# Varying a minibinder against the P2 subunit of phenol 2-monooxygenase

The starting design was a 92-residue minibinder that laid a short strand and its flanking loops along a strand of its target, the P2 subunit of phenol 2-monooxygenase from Gammaproteobacteria. Its first and third helices held the neighbouring surfaces.

Target: MSDSKVFMIFQDTADARPFIDALAQENPAATVIHQPGLVRFEAMGELGITRNVVEELAGRDIDLQELHLTLISLSGNIDEDDDYFRVTRH

Starting binder: SKYYYNSFEFNVFILPRFLSPENIDKAVNILKRELDEFGIDVPKKDIKAFLKEYAKDIKEAYREAGGSLKKYRREFNEILVDWLEEYEREHQ

Computed backbone of the complex, before any changes:
Amino acid sequence: MSDSKVFMIFQDTADARPFIDALAQENPAATVIHQPGLVRFEAMGELGITRNVVEELAGRDIDLQELHLTLISLSGNIDEDDDYFRVTRH
Amino acid sequence: SKYYYNSFEFNVFILPRFLSPENIDKAVNILKRELDEFGIDVPKKDIKAFLKEYAKDIKEAYREAGGSLKKYRREFNEILVDWLEEYEREHQ
Repeated sequence: MSDSKVFMIFQDTADARPFIDALAQENPAATVIHQPGLVRFEAMGELGITRNVVEELAGRDIDLQELHLTLISLSGNIDEDDDYFRVTRH
Repeated sequence: SKYYYNSFEFNVFILPRFLSPENIDKAVNILKRELDEFGIDVPKKDIKAFLKEYAKDIKEAYREAGGSLKKYRREFNEILVDWLEEYEREHQ
């Protein structure tokens, strides 16, 4: 059970907003937990975002590497390229 | 030993900004939860001591990873495993 769960934790800041909103939009089964100064996403098996959705929400071109500036912690196997960022436990 | 730590894929890390005094208790809680999920029982006070003692090594690993979270995660896990092996030896 617990070895199937992944999480991502972001600073609760304006810079993180497009990534937070993209995670919520693209992972509707994920649990969203707000804690002081941070937002935690938990899901079974996978959490992911795509560059296109982040760019749409941000209203500008995005390098997904920018998520590293707002990320605090994660758990899971990282699967990424220029077009997506995903953590998995498959 | 109690566990074969090199065979565990923790796949967790804490980014260095969470190692500050203001954030370290949150970092301890994150790491405690992951260790518990792997059946590794380490008190929070000892996890906190680990993060404080290795903060410089962790920050260096992050810097040397050059923006690669995959590389940083690997380095963080190596630091953690090395510490867990020493911790186990000290606590039988």

Binder residues 11 to 15 hydrogen-bonded along target Ile72 to Gly76. In helix 1, Ile30 rested on target Phe7 and Ile9, while helix 3 reached target His68 and Gly76. All structures here were computed, and every verdict on binding came from prediction rather than measurement.

## Round 1: Lys26→Ile and Arg33→Glu

In helix 1, Lys26 hydrogen-bonded to the backbone of target Pro36, and Arg33 paired with target Glu42 near the positive Lys5 and Arg40. Against the starting design, the predicted outcome was a wash. Ile26 leaned on target Leu38 and Glu33 paired with target Arg40, perhaps trading one salt bridge for an equivalent.

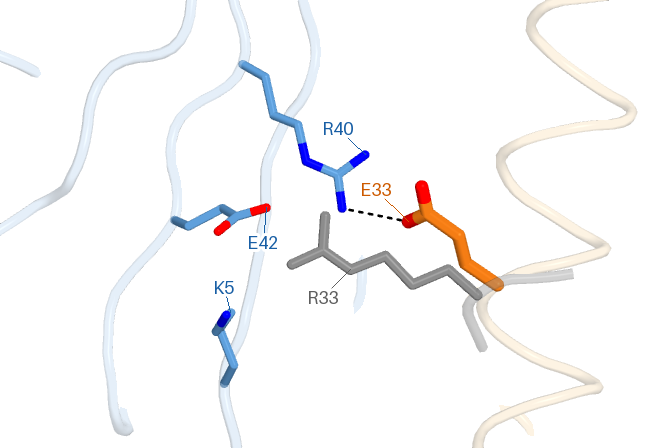
Arg33→Glu near target Lys5, Arg40 and Glu42, with the old side chain gray, the new one orange and target residues blue. Here and below, any dashes link polar atoms that lie close in one sampled model; the description keeps to bonds found in a majority of the models.

## Round 2: Ile30→Phe and Glu37→Asp

Ile30 lay against target Phe7 and Ile9, and Glu37, further along helix 1, against target Ser2. Introducing both substitutions decreased predicted affinity. The variant could not be placed reliably. A ring may have been too bulky at position 30, but this round did not separate the two changes.

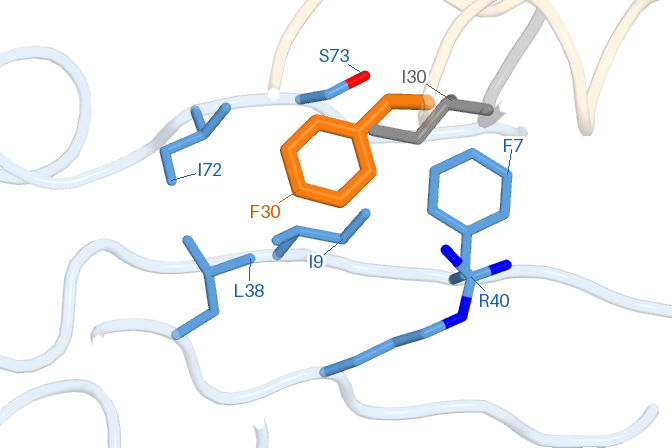
Ile30→Phe beside target Phe7, Ile9 and Ser73.

## Round 3: Ile30→Leu

Here the side chain facing target Phe7 and Ile9 kept its size and changed its branching. The modelled effect was unfavorable. No dependable pose emerged, but a loss from so conservative a change suggests that this patch selects for shape as well as hydrophobicity.

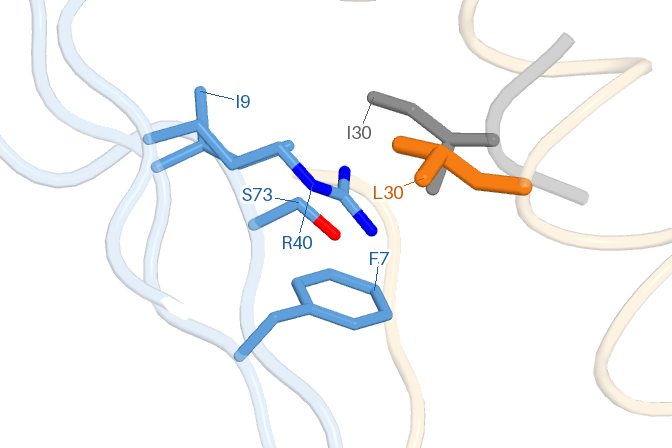
Ile30→Leu beside target Phe7, Ile9, Arg40 and Ser73.

## Round 4: Arg73→Gln

Arg73, in binder helix 3, hydrogen-bonded to the backbone of target Gly76. Glutamine made predicted binding much stronger, and this variant became the running best. Gln73 kept the bond and settled against target Ile78, whose backbone gained a hydrogen bond from binder Lys70. Elsewhere, binder Phe18 met target Gln11, while binder Leu15 eased off target Ile72. The shorter, neutral amide probably let helix 3 seat better beside a hydrophobic residue.

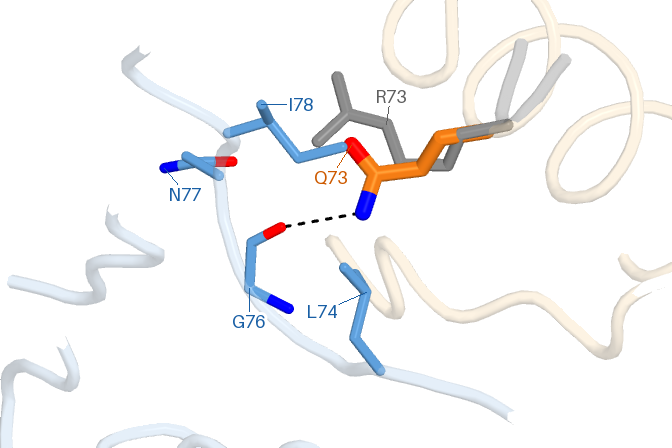
Arg73→Gln beside target Gly76, Asn77 and Ile78.

## Round 5: Glu9→Arg and Ile14→Tyr

Binder loop residue Glu9 bonded through its backbone to target Arg89, and strand residue Ile14 only grazed target Ile72 and Ser73. The pair was predicted to be sharply affinity-reducing, with no trustworthy pose. Repulsion from target Arg89 or a disturbed binder strand could have been responsible.

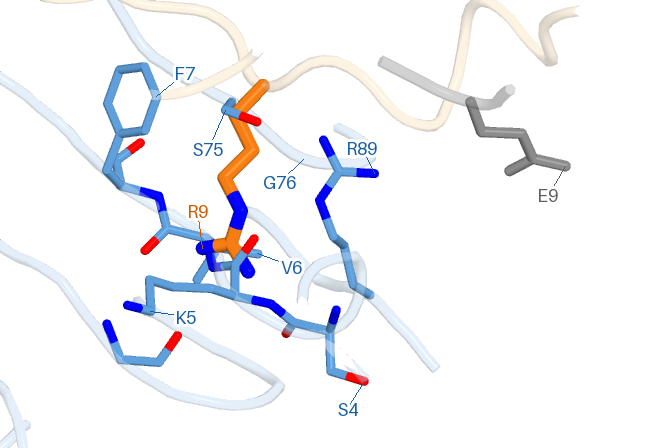
Glu9→Arg, overlaid on the earlier design's pose, near target Lys5, Phe7 and Arg89.

## Round 6: Arg17→Leu

From the loop after the binder's strand, Arg17 hydrogen-bonded to the backbones of target Leu69 and Leu71. Carrying leucine, the binder was expected to be weaker than the running best. Leu17 found no lasting partner, binder Phe13 left target Leu71, and binder Lys70 lost its bond to target Ile78. An unpartnered hydrophobic side chain may have unsettled the loop.

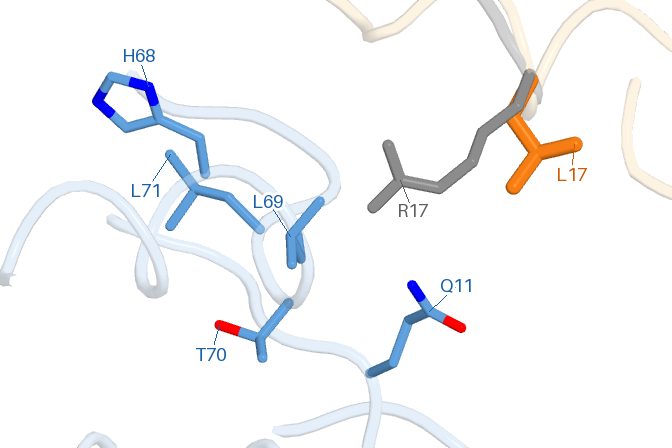
Arg17→Leu near target Gln11, Leu69 and Leu71.

## Round 7: Glu9→Leu and Phe13→Tyr

Glu9 had its backbone bond to target Arg89, while Phe13, in the binder's strand, bonded to target Ser73 and Leu74 and nestled against Leu71 and Leu74. Compared with the running best, the computed outcome was a large loss. Tyr13 kept the backbone bonds but left target Leu71, Leu9 hardly reached target Arg89, and binder Val12 and Glu34 came off target Phe7. A hydroxyl may be unwelcome among leucines, though neither substitution was tested alone.

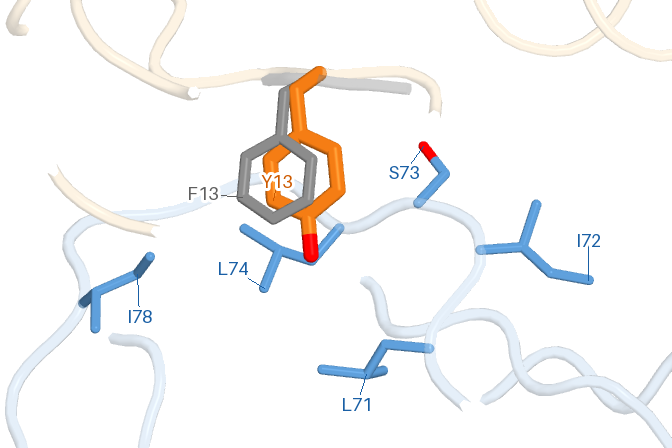
Phe13→Tyr beside target Leu71, Ser73 and Leu74.

## Round 8: Lys26→Ile and Glu37→Asp

In the running best, Lys26 brushed target Pro36 and Leu38, and Glu37 made a backbone bond to target Ser2 and a salt bridge to target Lys5. Introducing the pair increased predicted affinity, and both were carried forward. Ile26 only skimmed target Leu38 and Asp37 kept the salt bridge, so the contacts neither explain the gain nor assign it to one substitution.

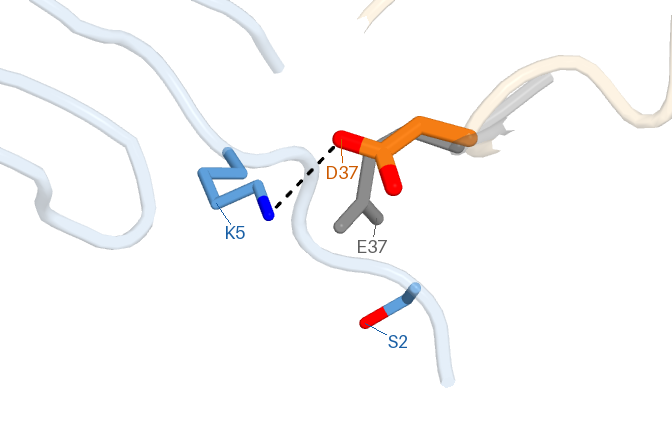
Glu37→Asp beside target Ser2 and Lys5.

## Round 9: Phe10→Leu

Binder loop residue Phe10 used its backbone to bond with target Ser75 and Arg89. Leucine had essentially no effect on modelled binding. Only the Arg89 bond remained, suggesting that the other bond and the aromatic ring were dispensable.

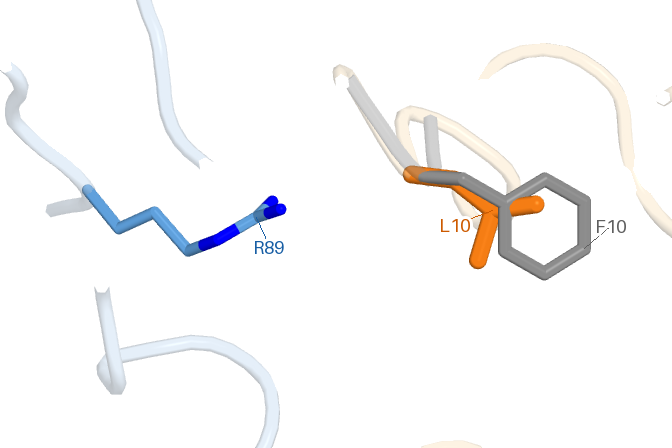
Phe10→Leu near target Arg89.

## Round 10: Lys70→Phe

Lys70, in binder helix 3, donated a hydrogen bond to the backbone of target Ile78. Phenylalanine made predicted binding no different. The ring could not form that bond and made only glancing contact with Ile78, so the bond was probably worth little.

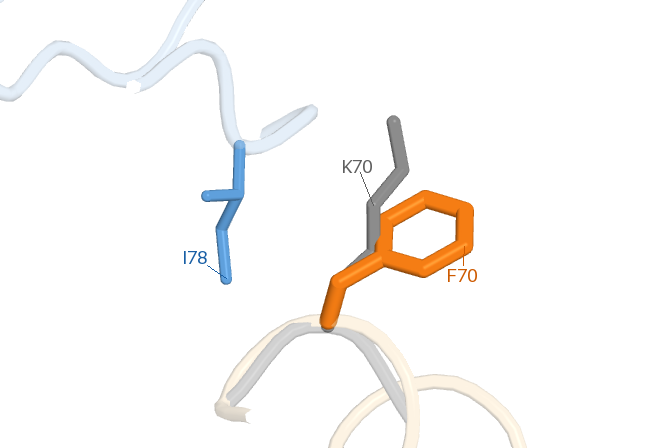
Lys70→Phe beside target Ile78.

## Round 11: Ile30→Phe

Binder Ile30 now sat against target Phe7, Ile9 and Ser73. On its own, phenylalanine was computed to be strongly affinity-reducing. The complex again could not be modelled with confidence, consistent with a snug site that suits isoleucine better than either leucine or a ring.

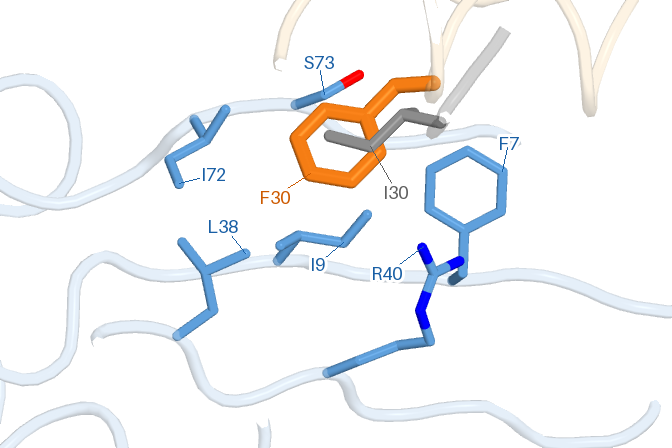
Ile30→Phe among target Phe7, Ile9, Leu38 and Ser73.

## Round 12: Phe10→Gln and Gln73→Thr

Phe10 made backbone bonds to target Ser75 and Arg89, and Gln73 spanned target Gly76 and Ile78. With both substitutions, the binder was expected to be far weaker than the running best. Gln10 and Thr73 lost those hydrogen bonds, keeping only faint contact with target Arg89 and Ile78 respectively. Threonine was probably too short to reach target Gly76, although a polar residue at position 10 may also have hurt.

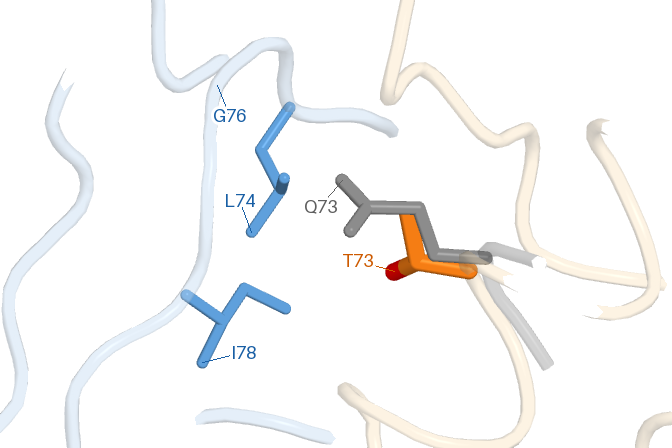
Gln73→Thr beside target Leu74, Gly76 and Ile78.

## Round 13: Glu9→Tyr

Binder Glu9 still held target Arg89 through its backbone. Set against the running best, tyrosine was a predicted wash. Tyr9 made the same bond, and binder Lys70 added packing against target Ile78. The negative charge at position 9 therefore seemed unnecessary.

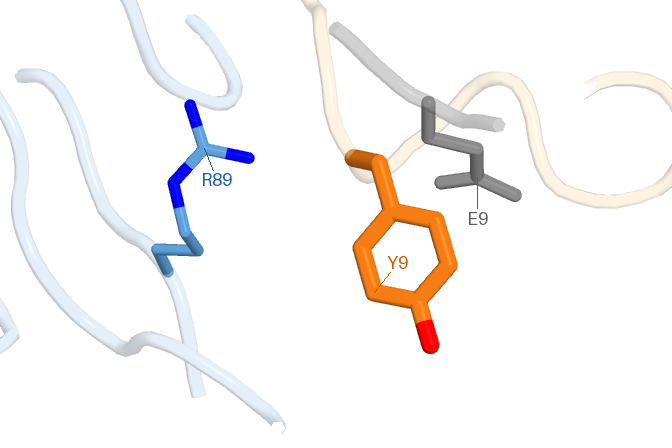
Glu9→Tyr near target Arg89.

## Round 14: Arg17→Gly

Binder Arg17 lay on target Leu69 and bonded to the target backbone at His68, Leu69 and Leu71. Introducing glycine left predicted affinity about unchanged. Those contacts vanished, while binder Leu15 regained its packing against target Ile72. The earlier loss with leucine thus probably reflected what leucine added more than the missing arginine.

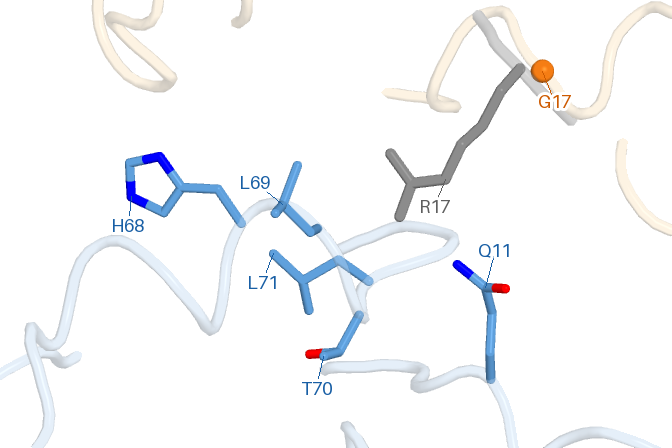
Arg17→Gly near target His68, Leu69 and Leu71.

## Round 15: Phe13→Leu

Binder Phe13 made backbone bonds to target Ser73 and Leu74 and rested on the latter. Leucine was favorable in the prediction and joined the running best. It preserved all three interactions, and binder Leu15 closed onto target Ile72, although Phe10 lost target Ser75 and Val12 lost target Phe7. A smaller hydrophobic side chain may have let the strand lie more comfortably. The Leu15 contact is unlikely to be the whole reason, having also appeared without a gain.

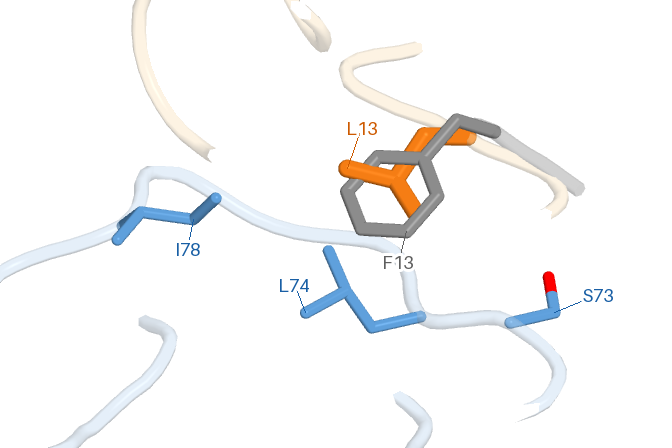
Phe13→Leu beside target Ser73, Leu74 and Ile78.

## Round 16: Glu9→Gln and Arg33→Gly

Glu9 bonded to target Arg89, and Arg33 still bridged to target Glu42 beside Lys5 and Arg40. Together the substitutions made computed binding no different. Gln9 scarcely touched target Arg89, and Gly33 made no persistent contact. Relief from like-charge repulsion may have offset the lost salt bridge.

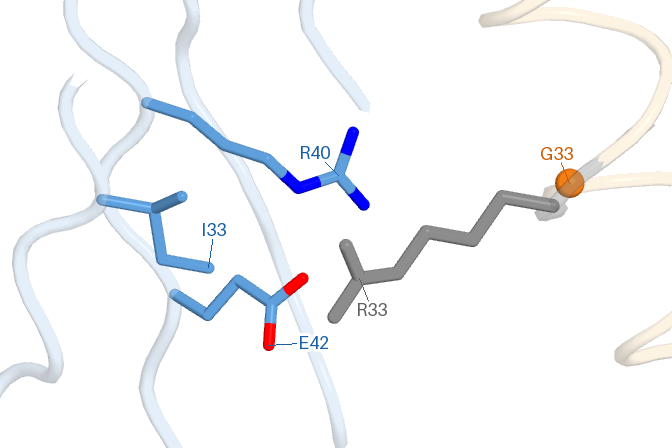
Arg33→Gly near target Ile33, Arg40 and Glu42.

## Round 17: Asn11→Gly and Arg33→Glu

Binder loop residue Asn11 paired backbones with target Gly76 and hydrogen-bonded to target Asn77, while Arg33 faced the same mixed charges. The prediction classed this pair as affinity-neutral. Gly11 kept only the backbone bond, apparently the part that mattered. Glu33 paired with target Arg40 but approached target Glu42, again mixing attraction with repulsion.

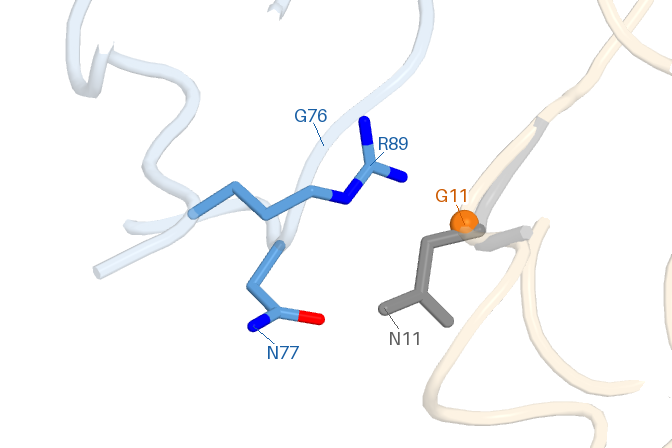
Asn11→Gly beside target Gly76, Asn77 and Arg89.

## Round 18: Leu69→Gly and Lys70→Met

In helix 3, Leu69 pressed against target His68 and Phe85, and Lys70 bonded to the backbone of target Ile78. Carrying both substitutions, the binder was predicted to be much weaker than the running best. Both new residues made backbone bonds to target Glu80 instead, and binder Tyr62 bonded to target His68, suggesting a shifted helix. Since Lys70 had been replaceable, the likelier cause was glycine, which removes packing and destabilizes helices, but it was not isolated.

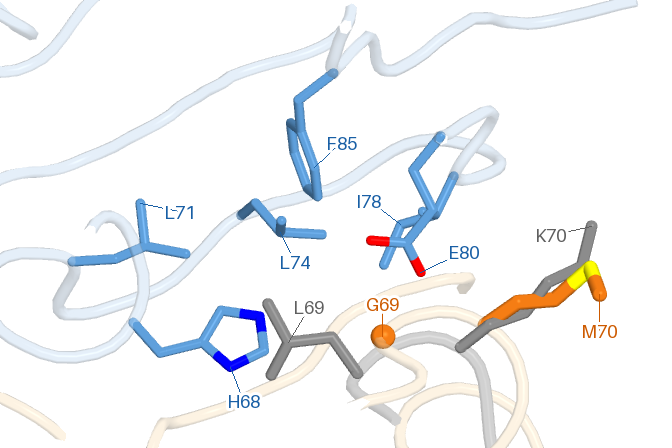
Leu69→Gly and Lys70→Met near target His68, Ile78, Glu80 and Phe85.

## Round 19: Ile14→Ser

Ile14, in the binder's strand, made only slight contact with target Ile72 and Ser73. Relative to the running best, the modelled outcome was a large loss. Ser14 touched the same residues just as lightly, but binder Phe10 lost its bond to target Arg89, and binder Asn11 its bonds to target Gly76 and Asn77. Hydrophobic, β-branched isoleucine favors strands and probably kept this whole segment in position.

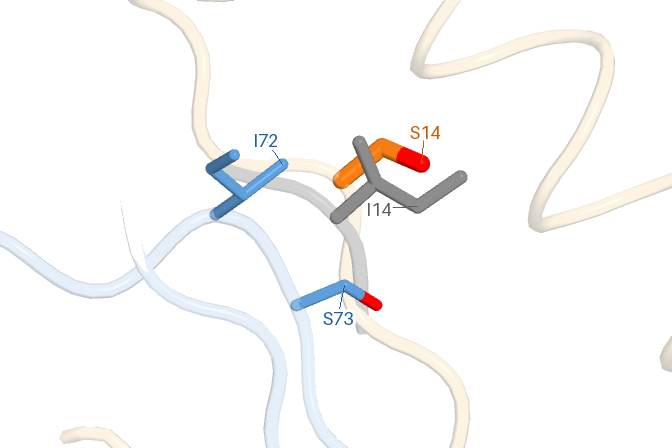
Ile14→Ser beside target Ile72 and Ser73.

## The resulting design and what the target wants

The best design overall came from round 15 and carried Phe13→Leu, Lys26→Ile, Glu37→Asp and Arg73→Gln. It was predicted to bind far better than the start, with a confidently modelled interface.

Final binder: SKYYYNSFEFNVLILPRFLSPENIDIAVNILKRELDDFGIDVPKKDIKAFLKEYAKDIKEAYREAGGSLKKYQREFNEILVDWLEEYEREHQ

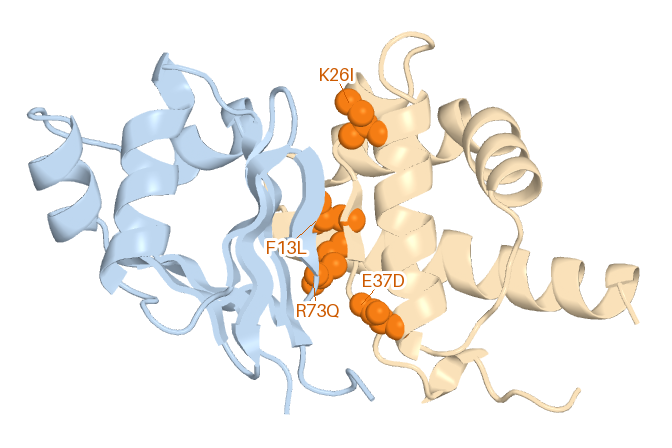
The final complex, with the target pale blue, the binder pale orange and side chains that differ from the start as orange spheres.

The predictions favored a binder backbone paired along target Ile72 to Gly76, with leucine at binder position 13 and isoleucine at 14. In helix 1 they favored isoleucine at 30 against target Phe7 and Ile9, plus Ile26 and Asp37 as a pair, the acid facing target Lys5. In helix 3 they favored glutamine at 73, reaching target Gly76 and Ile78, and probably leucine at 69 against target His68 and Phe85.

Binder positions 9, 10, 11, 17, 33 and 70 each tolerated at least one substitution, even where hydrogen bonds or salt bridges were lost. The predictions argued against leucine or phenylalanine at 30, serine at 14 and leucine at 17. Tyrosine at 13, glycine at 69 and threonine at 73 also looked best avoided, though each was seen only alongside another substitution.